# Side-chain replacements in a nanobody against a Bacillota nucleoside kinase

Target, a nucleoside kinase from Bacillota (possibly one domain of the protein): MTPTRKQQLFLISGASCVGKSTLCEELFHRETAYIVLESDLIWREVYDTPEDNYRAFRQVWMRICSNVSQIGLPVVLCGCAIPEQFEALPERALFTETHYLAAVCNDAEMRRRICEGRGVTDEKWIRSSLDFNRWLRENAGQTTPKITLLDTTSLTPQQAAVLADRWITERLKP

Starting nanobody (VHH): QVQLVESGGGLVQAGGSLRLSCAASGSISIRYRSGWYRQAPGKQRELVAAIFPPGIIIYADSVKGRFTLSRDNAKNTVYLQMNSLKPEDTAVYYCNVISDGDYWGQGTQVTVSS

Folding the sequences together gives this model.
């Protein structure tokens, strides 16, 4: 079913420990013209769909976001989405527009944040996070729609939230 | 001793297909970070495909649309379906699983002839 009015979904992603969760918390606590949801809320113990590479997980979240948007506010979903996996789903038709932002940072800062977040140097998770972070930096301009990159290397979580909020509100205009 | 067993490599003509398999020891969970890397002679190892739970699956730009990463939890096995193979895909392919540890396969050779 194709919506007859503007229904926008904003998706914020990023590698583990780049500050995405903190950014999303900052957005959640702001007085905003949109609703912030975190995809990890139901992950693992509640609803985990690894058998289909999380296709059902993504579909459920798109339907939740569409239902929540009925109150007349746009929805910001944090986590679980880049264009390749999201745009091809049948549930994409529930929205007139999808907008993608990803938090990224340089490799040195990412190492520092992972060490702080875990309390120890854990090389396997550093490498994993670097792989995704690098993919975002290298590929965001080639996705359809493109992913807007927010470089958080020199930003506090509060500063990152201000920039993300501006990115969202600039796209809310009629 | 051997924690990930890779299979399915070999020689194939350009345009052909191969399916790589990576069977993990039952004690190793493939549910978290799973993926494939490759290394051509004289080049650095590069990411081919990886899943970052929940919901993120990425592919290197050079393989997007041709390769598909999948998993079978019942068999504790990670797969890479490789279609429309090109000579540039020639490399040693490594399975990687991250859970309680960082597990790597020994590598399987894929050679694509023109």
């Amino acid at each position: 079913m194709t919506p007859t009015r503007k229904q926008q979904l904003f998706l914020i992603s990023g590698a583990s420990c780049v500050g995405k969760s903190t950014l999303c918390e900052e957005l959640f606590h702001r007085e905003t013209a949109y609703i912030v949801l975190e995809s990890d809320l139901i992950w693992r113990e509640v609803y985990d769909t690894p058998e289909d590479n999380y296709r059902a997980f993504r579909q459920v979240w798109m339907r939740i976001c569409s239902n929540v948007s009925q109150i007349g506010l746009p929805v910001v979903l944090c986590g679980c989405a880049i264009p390749e996996q999201f745009e091809a789903l049948p549930e994409r038709a529930l929205f007139t527009e999808t907008h993608y932002l990803a938090a990224v940072c340089n490799d040195a800062e990412m190492r520092r944040r992972i060490c702080e977040g875990r309390g120890v140097t854990d090389e396997k998770w550093i490498r994993s996070s670097l792989d995704f972070n690098r993919w975002l930096r290298e590929n965001a301009g080639q996705t359809t729609p493109k992913i807007t990159l927010l470089d958080t290397t020199s930003l506090t979580p509060q500063q990152a939230a201000v920039l993300a909020d501006r990115w969202i509100t600039e796209r809310l205009k009629p | 001793q051997v924690q990930l067993v890779e299979s399915g490599g070999g020689l194939v003509q350009a345009g052909g297909s191969l399916r790589l398999s990576c069977a993990a020891s039952g004690s190793i969970s493939i549910r978290y970070r799973s993926g494939w890397y490759r290394q051509a002679p004289g080049k650095q190892r590069e990411l081919v495909a990886a899943i970052f739970p929940p919901g993120i699956i990425i592919y290197a730009d050079s393989v997007k649309g041709r390769f598909t990463l999948s998993r079978d939890n019942a068999k504790n096995t990670v797969y890479l379906q490789m279609n429309s193979l090109k000579p540039e895909d020639t490399a040693v392919y490594y399975c990687n699983v991250i859970s309680d540890g960082d597990y790597w396969g020994q590598g399987t050779q894929v050679t694509v002839s023109s």

The site on the kinase combined helices and loops. The target's Trp43, Tyr54 and Phe57 offered aromatic surfaces to the nanobody's CDR2, which also reached target Cys80, Ile82, Phe132 and Trp135. A helical stretch bearing target Lys124, Trp125, Arg127, Ser128 and Asp131 met CDR1, CDR3 and the framework. Residues are numbered sequentially along each chain, without an antibody numbering scheme.

Every structure and outcome here was computed, and none comes from a binding measurement. Each mutant was built from the best design so far and compared with it.

## CDR1 and CDR2

The first mutant carried tyrosine in place of Arg33 in CDR1 and methionine in place of Ile56 in CDR2. The arginine had packed against the target's Trp125, hydrogen-bonded to its Ser128 and formed a salt bridge with its Asp131. The isoleucine had rested on target Cys80, Ile82 and Phe132.

The calculation strongly disfavored the pair, and the starting design was retained. No reliable binding arrangement emerged. Losing a flexible, positive side chain beside an aspartate may have mattered, but the two replacements could not be judged separately.

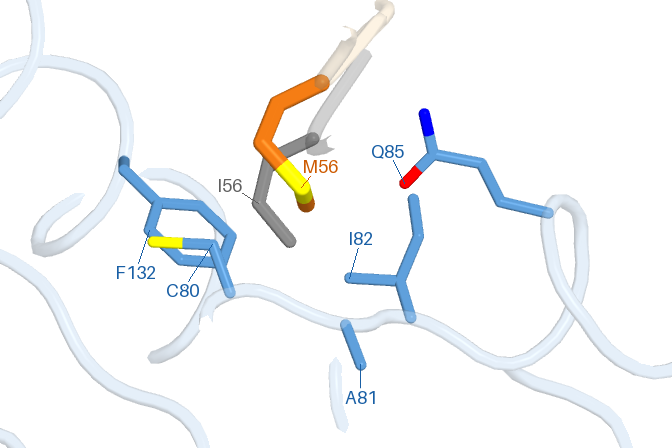
Methionine in place of Ile56 near target Cys80, Ile82 and Phe132, with the old side chain gray, the new one orange and target residues blue. Each close-up shows one of several predicted models, with close polar atoms joined by dashes; the discussion ignores those that don't recur across predictions.

The next mutant had methionine in place of Pro54 and glutamine in place of Ile56, both in CDR2. The proline had lain against the target's Trp43, Tyr54 and Phe57, and the isoleucine against its Cys80, Ile82 and Phe132.

Computed binding went up, and both replacements were carried forward. Met54 kept the aromatic partners, reached target Cys80 and made a backbone hydrogen bond to target Gln85, while Gln56 packed against target Ile82, Gln85 and Phe132. Elsewhere, binder Arg31 switched its salt bridge from target Asp48 to Glu51, and binder Gly55 and Ile57 lost backbone hydrogen bonds. A pliable methionine plausibly suited the aromatic cluster, although neither replacement could be credited alone.

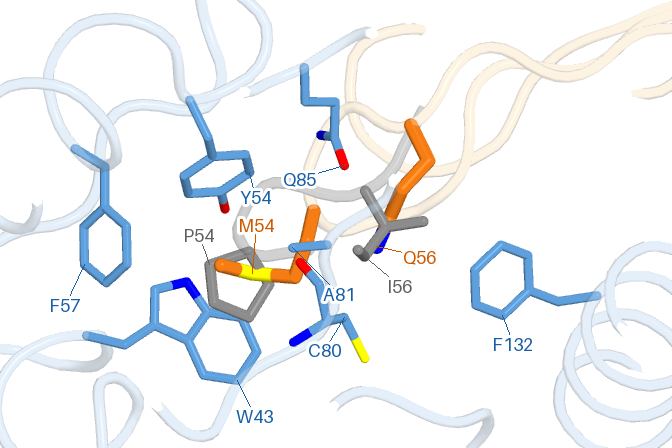
Methionine in place of Pro54 and glutamine in place of Ile56, with target Trp43, Tyr54, Phe57, Cys80, Gln85 and Phe132.

## The CDR3 tip and the CDR2 strand

Valine was then put in place of Gly101, a CDR3 residue that only grazed the target's Lys124. The predicted effect was negligible, so glycine stayed. Valine made no closer approach to the lysine, and binder Met54 lost touch with target Cys80. The added carbon atoms apparently found little surface to bury.

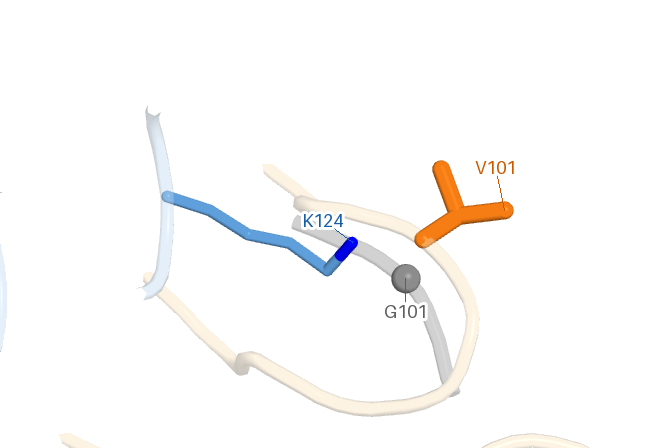
Valine in place of Gly101, beside target Lys124.

Another mutant had valine in place of Ile58, which at this stage packed against the target's Trp135 from CDR2. This replacement was favored by the calculation and joined the best design so far. Val58 touched both Phe132 and Trp135 of the target, while binder Gln56 moved off target Ile82. Valine keeps isoleucine's branched, nonpolar character with one carbon fewer, which may have let the strand settle against both rings.

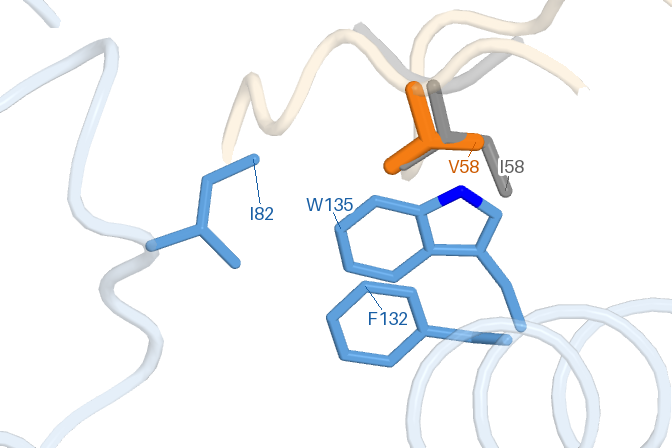
Valine in place of Ile58, with target Ile82, Phe132 and Trp135.

Methionine was next tried in place of Gly101, still on the fringe of target Lys124. Computed binding fell steeply, and the mutant was discarded. Met101 itself hardly met the lysine, but binder Arg33 lost its contacts with target Trp125 and Ser128, and binder Tyr32 shifted from target Pro50 to Trp125. Since valine had been tolerated, the loss of glycine alone was an unlikely cause. The longer side chain may have disturbed the neighboring loops indirectly.

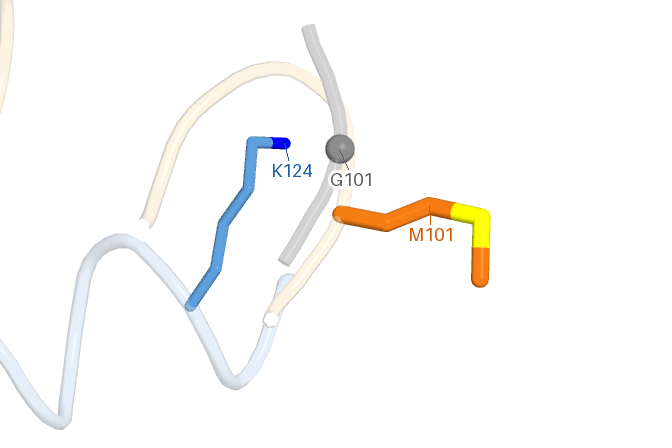
Methionine in place of Gly101, beside target Lys124.

## The CDR3 base, CDR1 and CDR2

At the base of CDR3, isoleucine was put in place of Asn96. The asparagine had hydrogen-bonded to the target's Arg127 in the starting design, though it now touched that residue only lightly. The predicted effect was strongly negative, and asparagine was kept. The mutant could not be placed on the target with confidence. A branched hydrocarbon may have been a poor neighbor for the charged arginine, but so faint an original contact did not fully explain the loss.

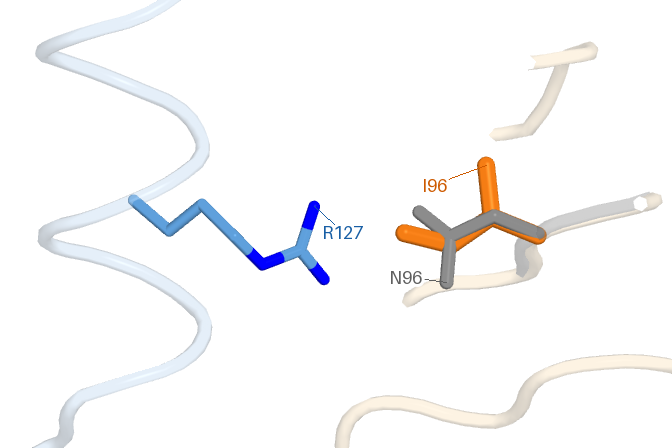
Isoleucine in place of Asn96 near target Arg127, overlaid on the earlier design's pose.

A further mutant combined tryptophan in place of Arg33 with proline in place of Ile57 in CDR2. The arginine had engaged target Trp125, Ser128 and Asp131, while lying near the like charge of target Arg127. The isoleucine had merely brushed target Asn53, Ile82 and Gln85.

This pair was heavily disfavored by the calculation and was dropped, with no dependable model of the complex. Tryptophan is bulky and uncharged, whereas proline restricts the backbone and removes its amide hydrogen. Either change could have been responsible.

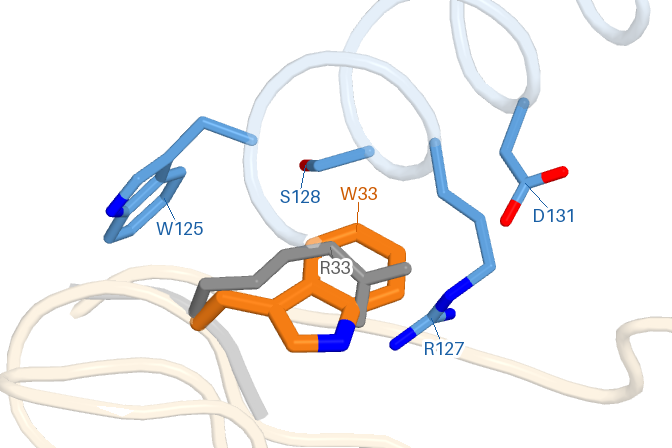
Tryptophan in place of Arg33 with target Trp125, Arg127, Ser128 and Asp131, overlaid on the earlier design's pose.

Glutamate was then tested in place of Ile57, which had the same loose contacts with target Asn53, Ile82 and Gln85. The predicted effect was positive, and glutamate was adopted. Glu57 made a backbone hydrogen bond to target Gln85, and binder Gln56 regained target Ile82. In the framework, binder Asp61 gained a backbone hydrogen bond to target Asn139 and packed against target Gln142. Because the glutamate formed no salt bridge, the benefit probably came from better seating of this whole segment.

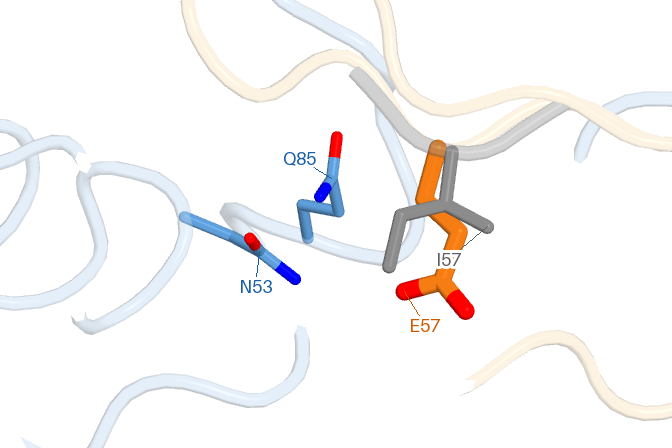
Glutamate in place of Ile57, with target Asn53 and Gln85.

In CDR1, glutamate was put in place of Tyr32, which had no consistent partner on the target. Computed binding rose, making this mutant the best design so far. Glu32 formed a salt bridge with the target's Arg44 and packed against its Trp125, although binder Asn73 lost a hydrogen bond to the backbone of target Glu51. The likely gain lay in exchanging a poorly engaged ring for a charge that complemented the target.

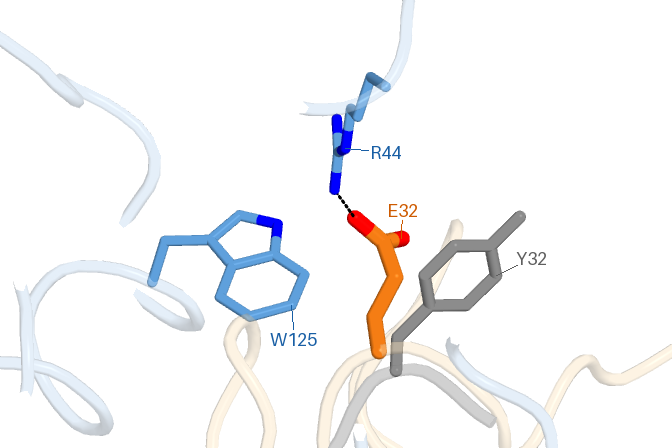
Glutamate in place of Tyr32, with target Arg44 and Trp125.

## Contacts along the helix bearing target Arg127

The following mutant had threonine in place of Phe52, a CDR2 residue whose ring lay across target Ser128, Asp131 and Phe132. The calculation disfavored it by a wide margin, so phenylalanine remained. No convincing bound arrangement was found. Threonine was presumably too small to cover the helix or to reproduce the ring's packing with target Phe132.

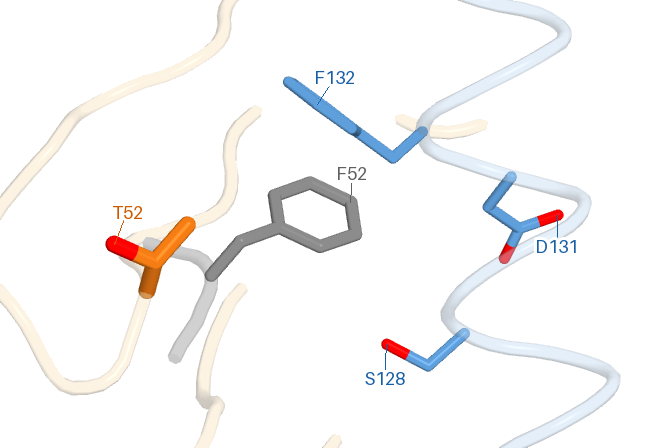
Threonine in place of Phe52 with target Ser128, Asp131 and Phe132, overlaid on the earlier design's pose.

Threonine was also tried in place of Asp102 in CDR3. The aspartate had packed against the target's Lys124 and formed a salt bridge with its Arg127. Computed binding went down, and the replacement was rejected. Thr102 only skimmed the lysine, the salt bridge was gone, and binder Tyr37 lost its own hydrogen bond to target Arg127. This suggested that the negative charge helped hold the arginine where other binder residues could use it.

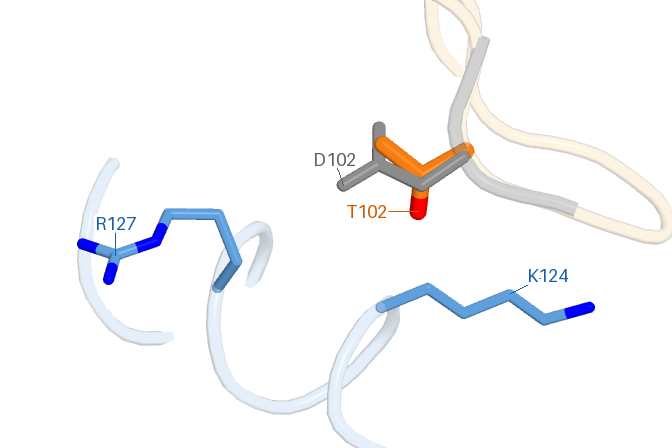
Threonine in place of Asp102, with target Lys124 and Arg127.

Next came lysine in place of Arg33, whose partners remained target Trp125, Ser128 and Asp131, with target Arg127 close by. The calculation had no real preference, and arginine was retained. Lys33 still packed against the tryptophan but lacked both the hydrogen bond and the salt bridge, while binder Leu47 gained contact with target Trp135. Those polar bonds therefore seemed dispensable, at least when a long, flexible, positive side chain filled the position.

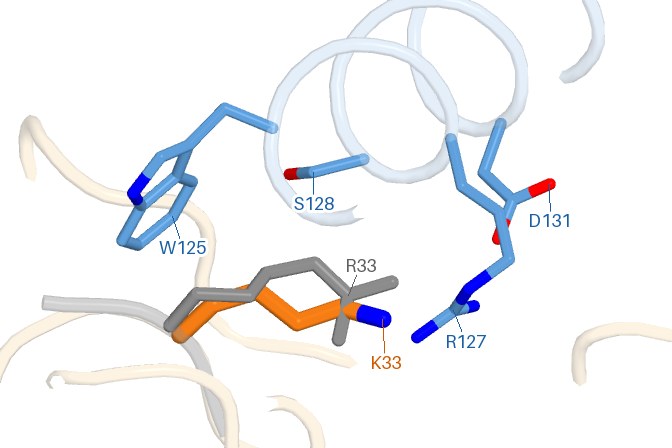
Lysine in place of Arg33, with target Trp125, Arg127, Ser128 and Asp131.

Another mutant carried tyrosine in place of Asp102, the residue that touched target Lys124 and paired with target Arg127. The predicted effect was negative, and aspartate stayed. Tyr102 packed against both basic residues, yet the salt bridge and the hydrogen bond from binder Tyr37 to the arginine were again missing. With a small and a large neutral side chain both falling short, charge appeared to matter more here than bulk.

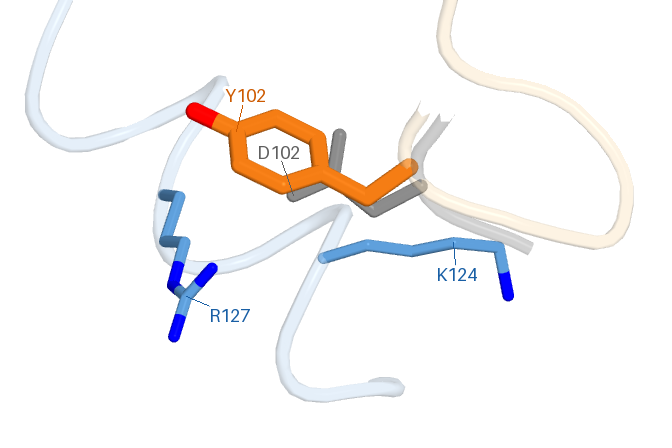
Tyrosine in place of Asp102, with target Lys124 and Arg127.

## The turns of CDR3 and CDR2

Phenylalanine was put in place of Ser99, a CDR3 residue in marginal contact with target Lys124 and Trp125. Computed binding was essentially unchanged, and the replacement was not taken up. The ring engaged these residues no more than serine had. A nearby tryptophan was evidently not enough to ensure useful aromatic packing.

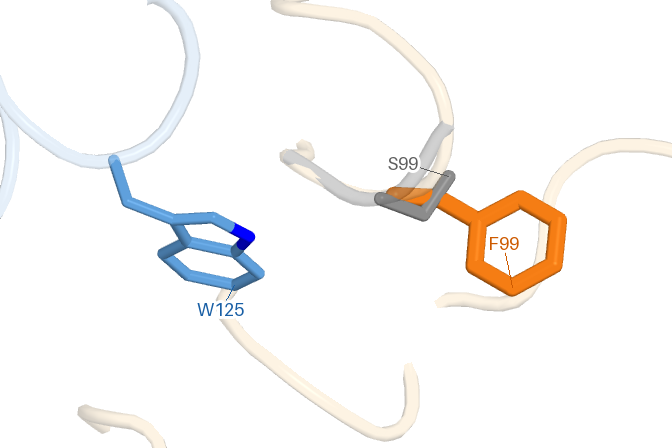
Phenylalanine in place of Ser99, beside target Trp125.

In CDR2, aspartate was tried in place of Gly55, which made a backbone hydrogen bond to the target's Gln85. The calculation strongly disfavored this mutant, and it was set aside. Its position on the target could not be predicted reliably. Glycine permits backbone angles that strain other residues, so a side chain may have distorted the turn, with a charge in close quarters adding to the cost.

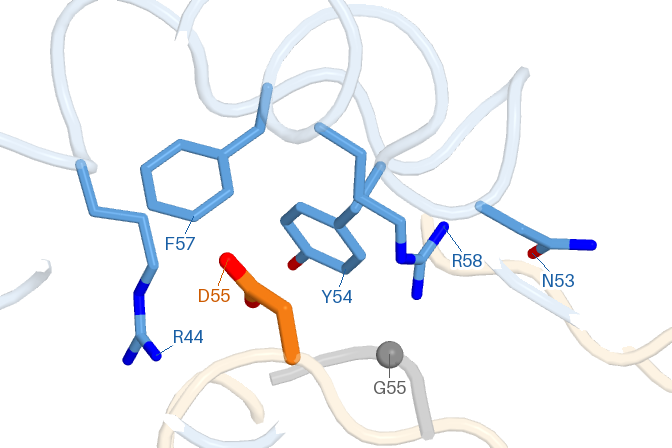
Aspartate in place of Gly55 with target Arg44, Asn53, Tyr54, Phe57 and Arg58.

Leucine was then put in place of Asp100, which sat in CDR3 just within reach of target Lys124. The predicted effect was neutral, so aspartate was kept. Leu100 made a backbone hydrogen bond to the lysine, while binder Arg31 lost contact with target Pro50. Unlike binder Asp102, this aspartate had formed no salt bridge, which probably explained why its charge could be spared.

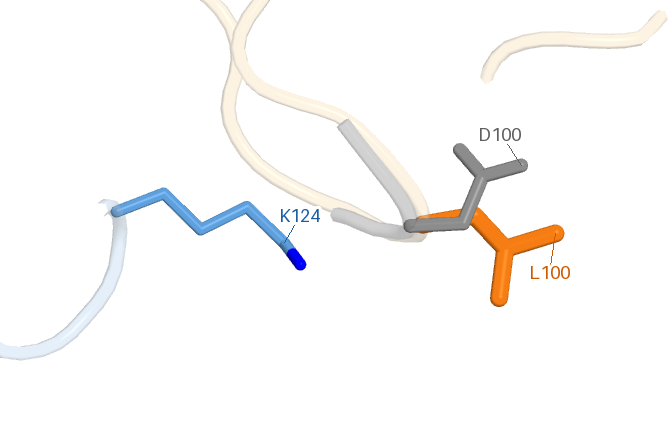
Leucine in place of Asp100, beside target Lys124.

Isoleucine was also tested in place of Gly55, with its backbone hydrogen bond to target Gln85. Computed binding declined, and glycine was retained. Ile55 lacked that bond and packed against target Cys80 and Phe132. Binder Gln56 lost both of those partners as well as target Ile82, and hydrogen-bonded to target Arg58 instead. The new side chain seemed to displace its neighbor, consistent with a turn that worked best with no side chain at position 55.

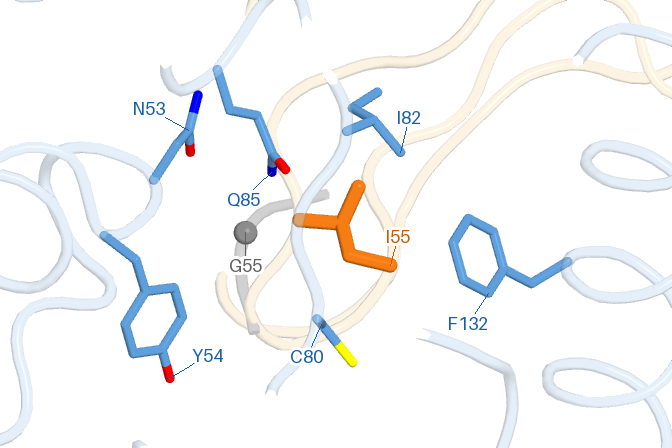
Isoleucine in place of Gly55, with target Asn53, Tyr54, Cys80, Ile82, Gln85 and Phe132.

## The whole interface

The best design overall carried glutamate in place of Tyr32, methionine in place of Pro54, glutamine in place of Ile56, glutamate in place of Ile57 and valine in place of Ile58. The calculation favored it greatly over the starting nanobody and modelled its interface with confidence.

Its sequence was: QVQLVESGGGLVQAGGSLRLSCAASGSISIRERSGWYRQAPGKQRELVAAIFPMGQEVYADSVKGRFTLSRDNAKNTVYLQMNSLKPEDTAVYYCNVISDGDYWGQGTQVTVSS

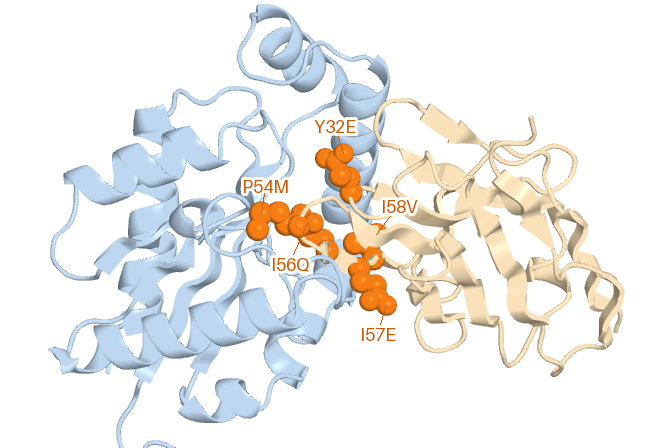
The final complex, with the target pale blue, the binder pale orange and the side chains that differ from the start shown as orange spheres.

## What the predictions favored against this target

CDR2 carried much of the modelled interface. The predictions favored an aromatic ring at binder position 52 against target Phe132, glycine at 55, glutamate at 57 and a compact nonpolar valine at 58 against target Phe132 and Trp135. Methionine at 54, beside target Trp43 and Phe57, and glutamine at 56 were favored as a pair.

Around this packing, they favored acidic side chains at binder positions 32 and 102, facing target Arg44 and Arg127, and polar asparagine at 96. Arginine and lysine served about equally at 33. Binder positions 99 to 101 offered no predicted gain from added hydrophobic bulk.

The changes to avoid, by these predictions, were shrinking binder Phe52, adding a side chain at Gly55, neutralizing Asp102, and placing isoleucine at 96 or methionine at 101. Aromatic residues at 33, methionine at 56 and proline at 57 remained suspect, but were tested only in pairs.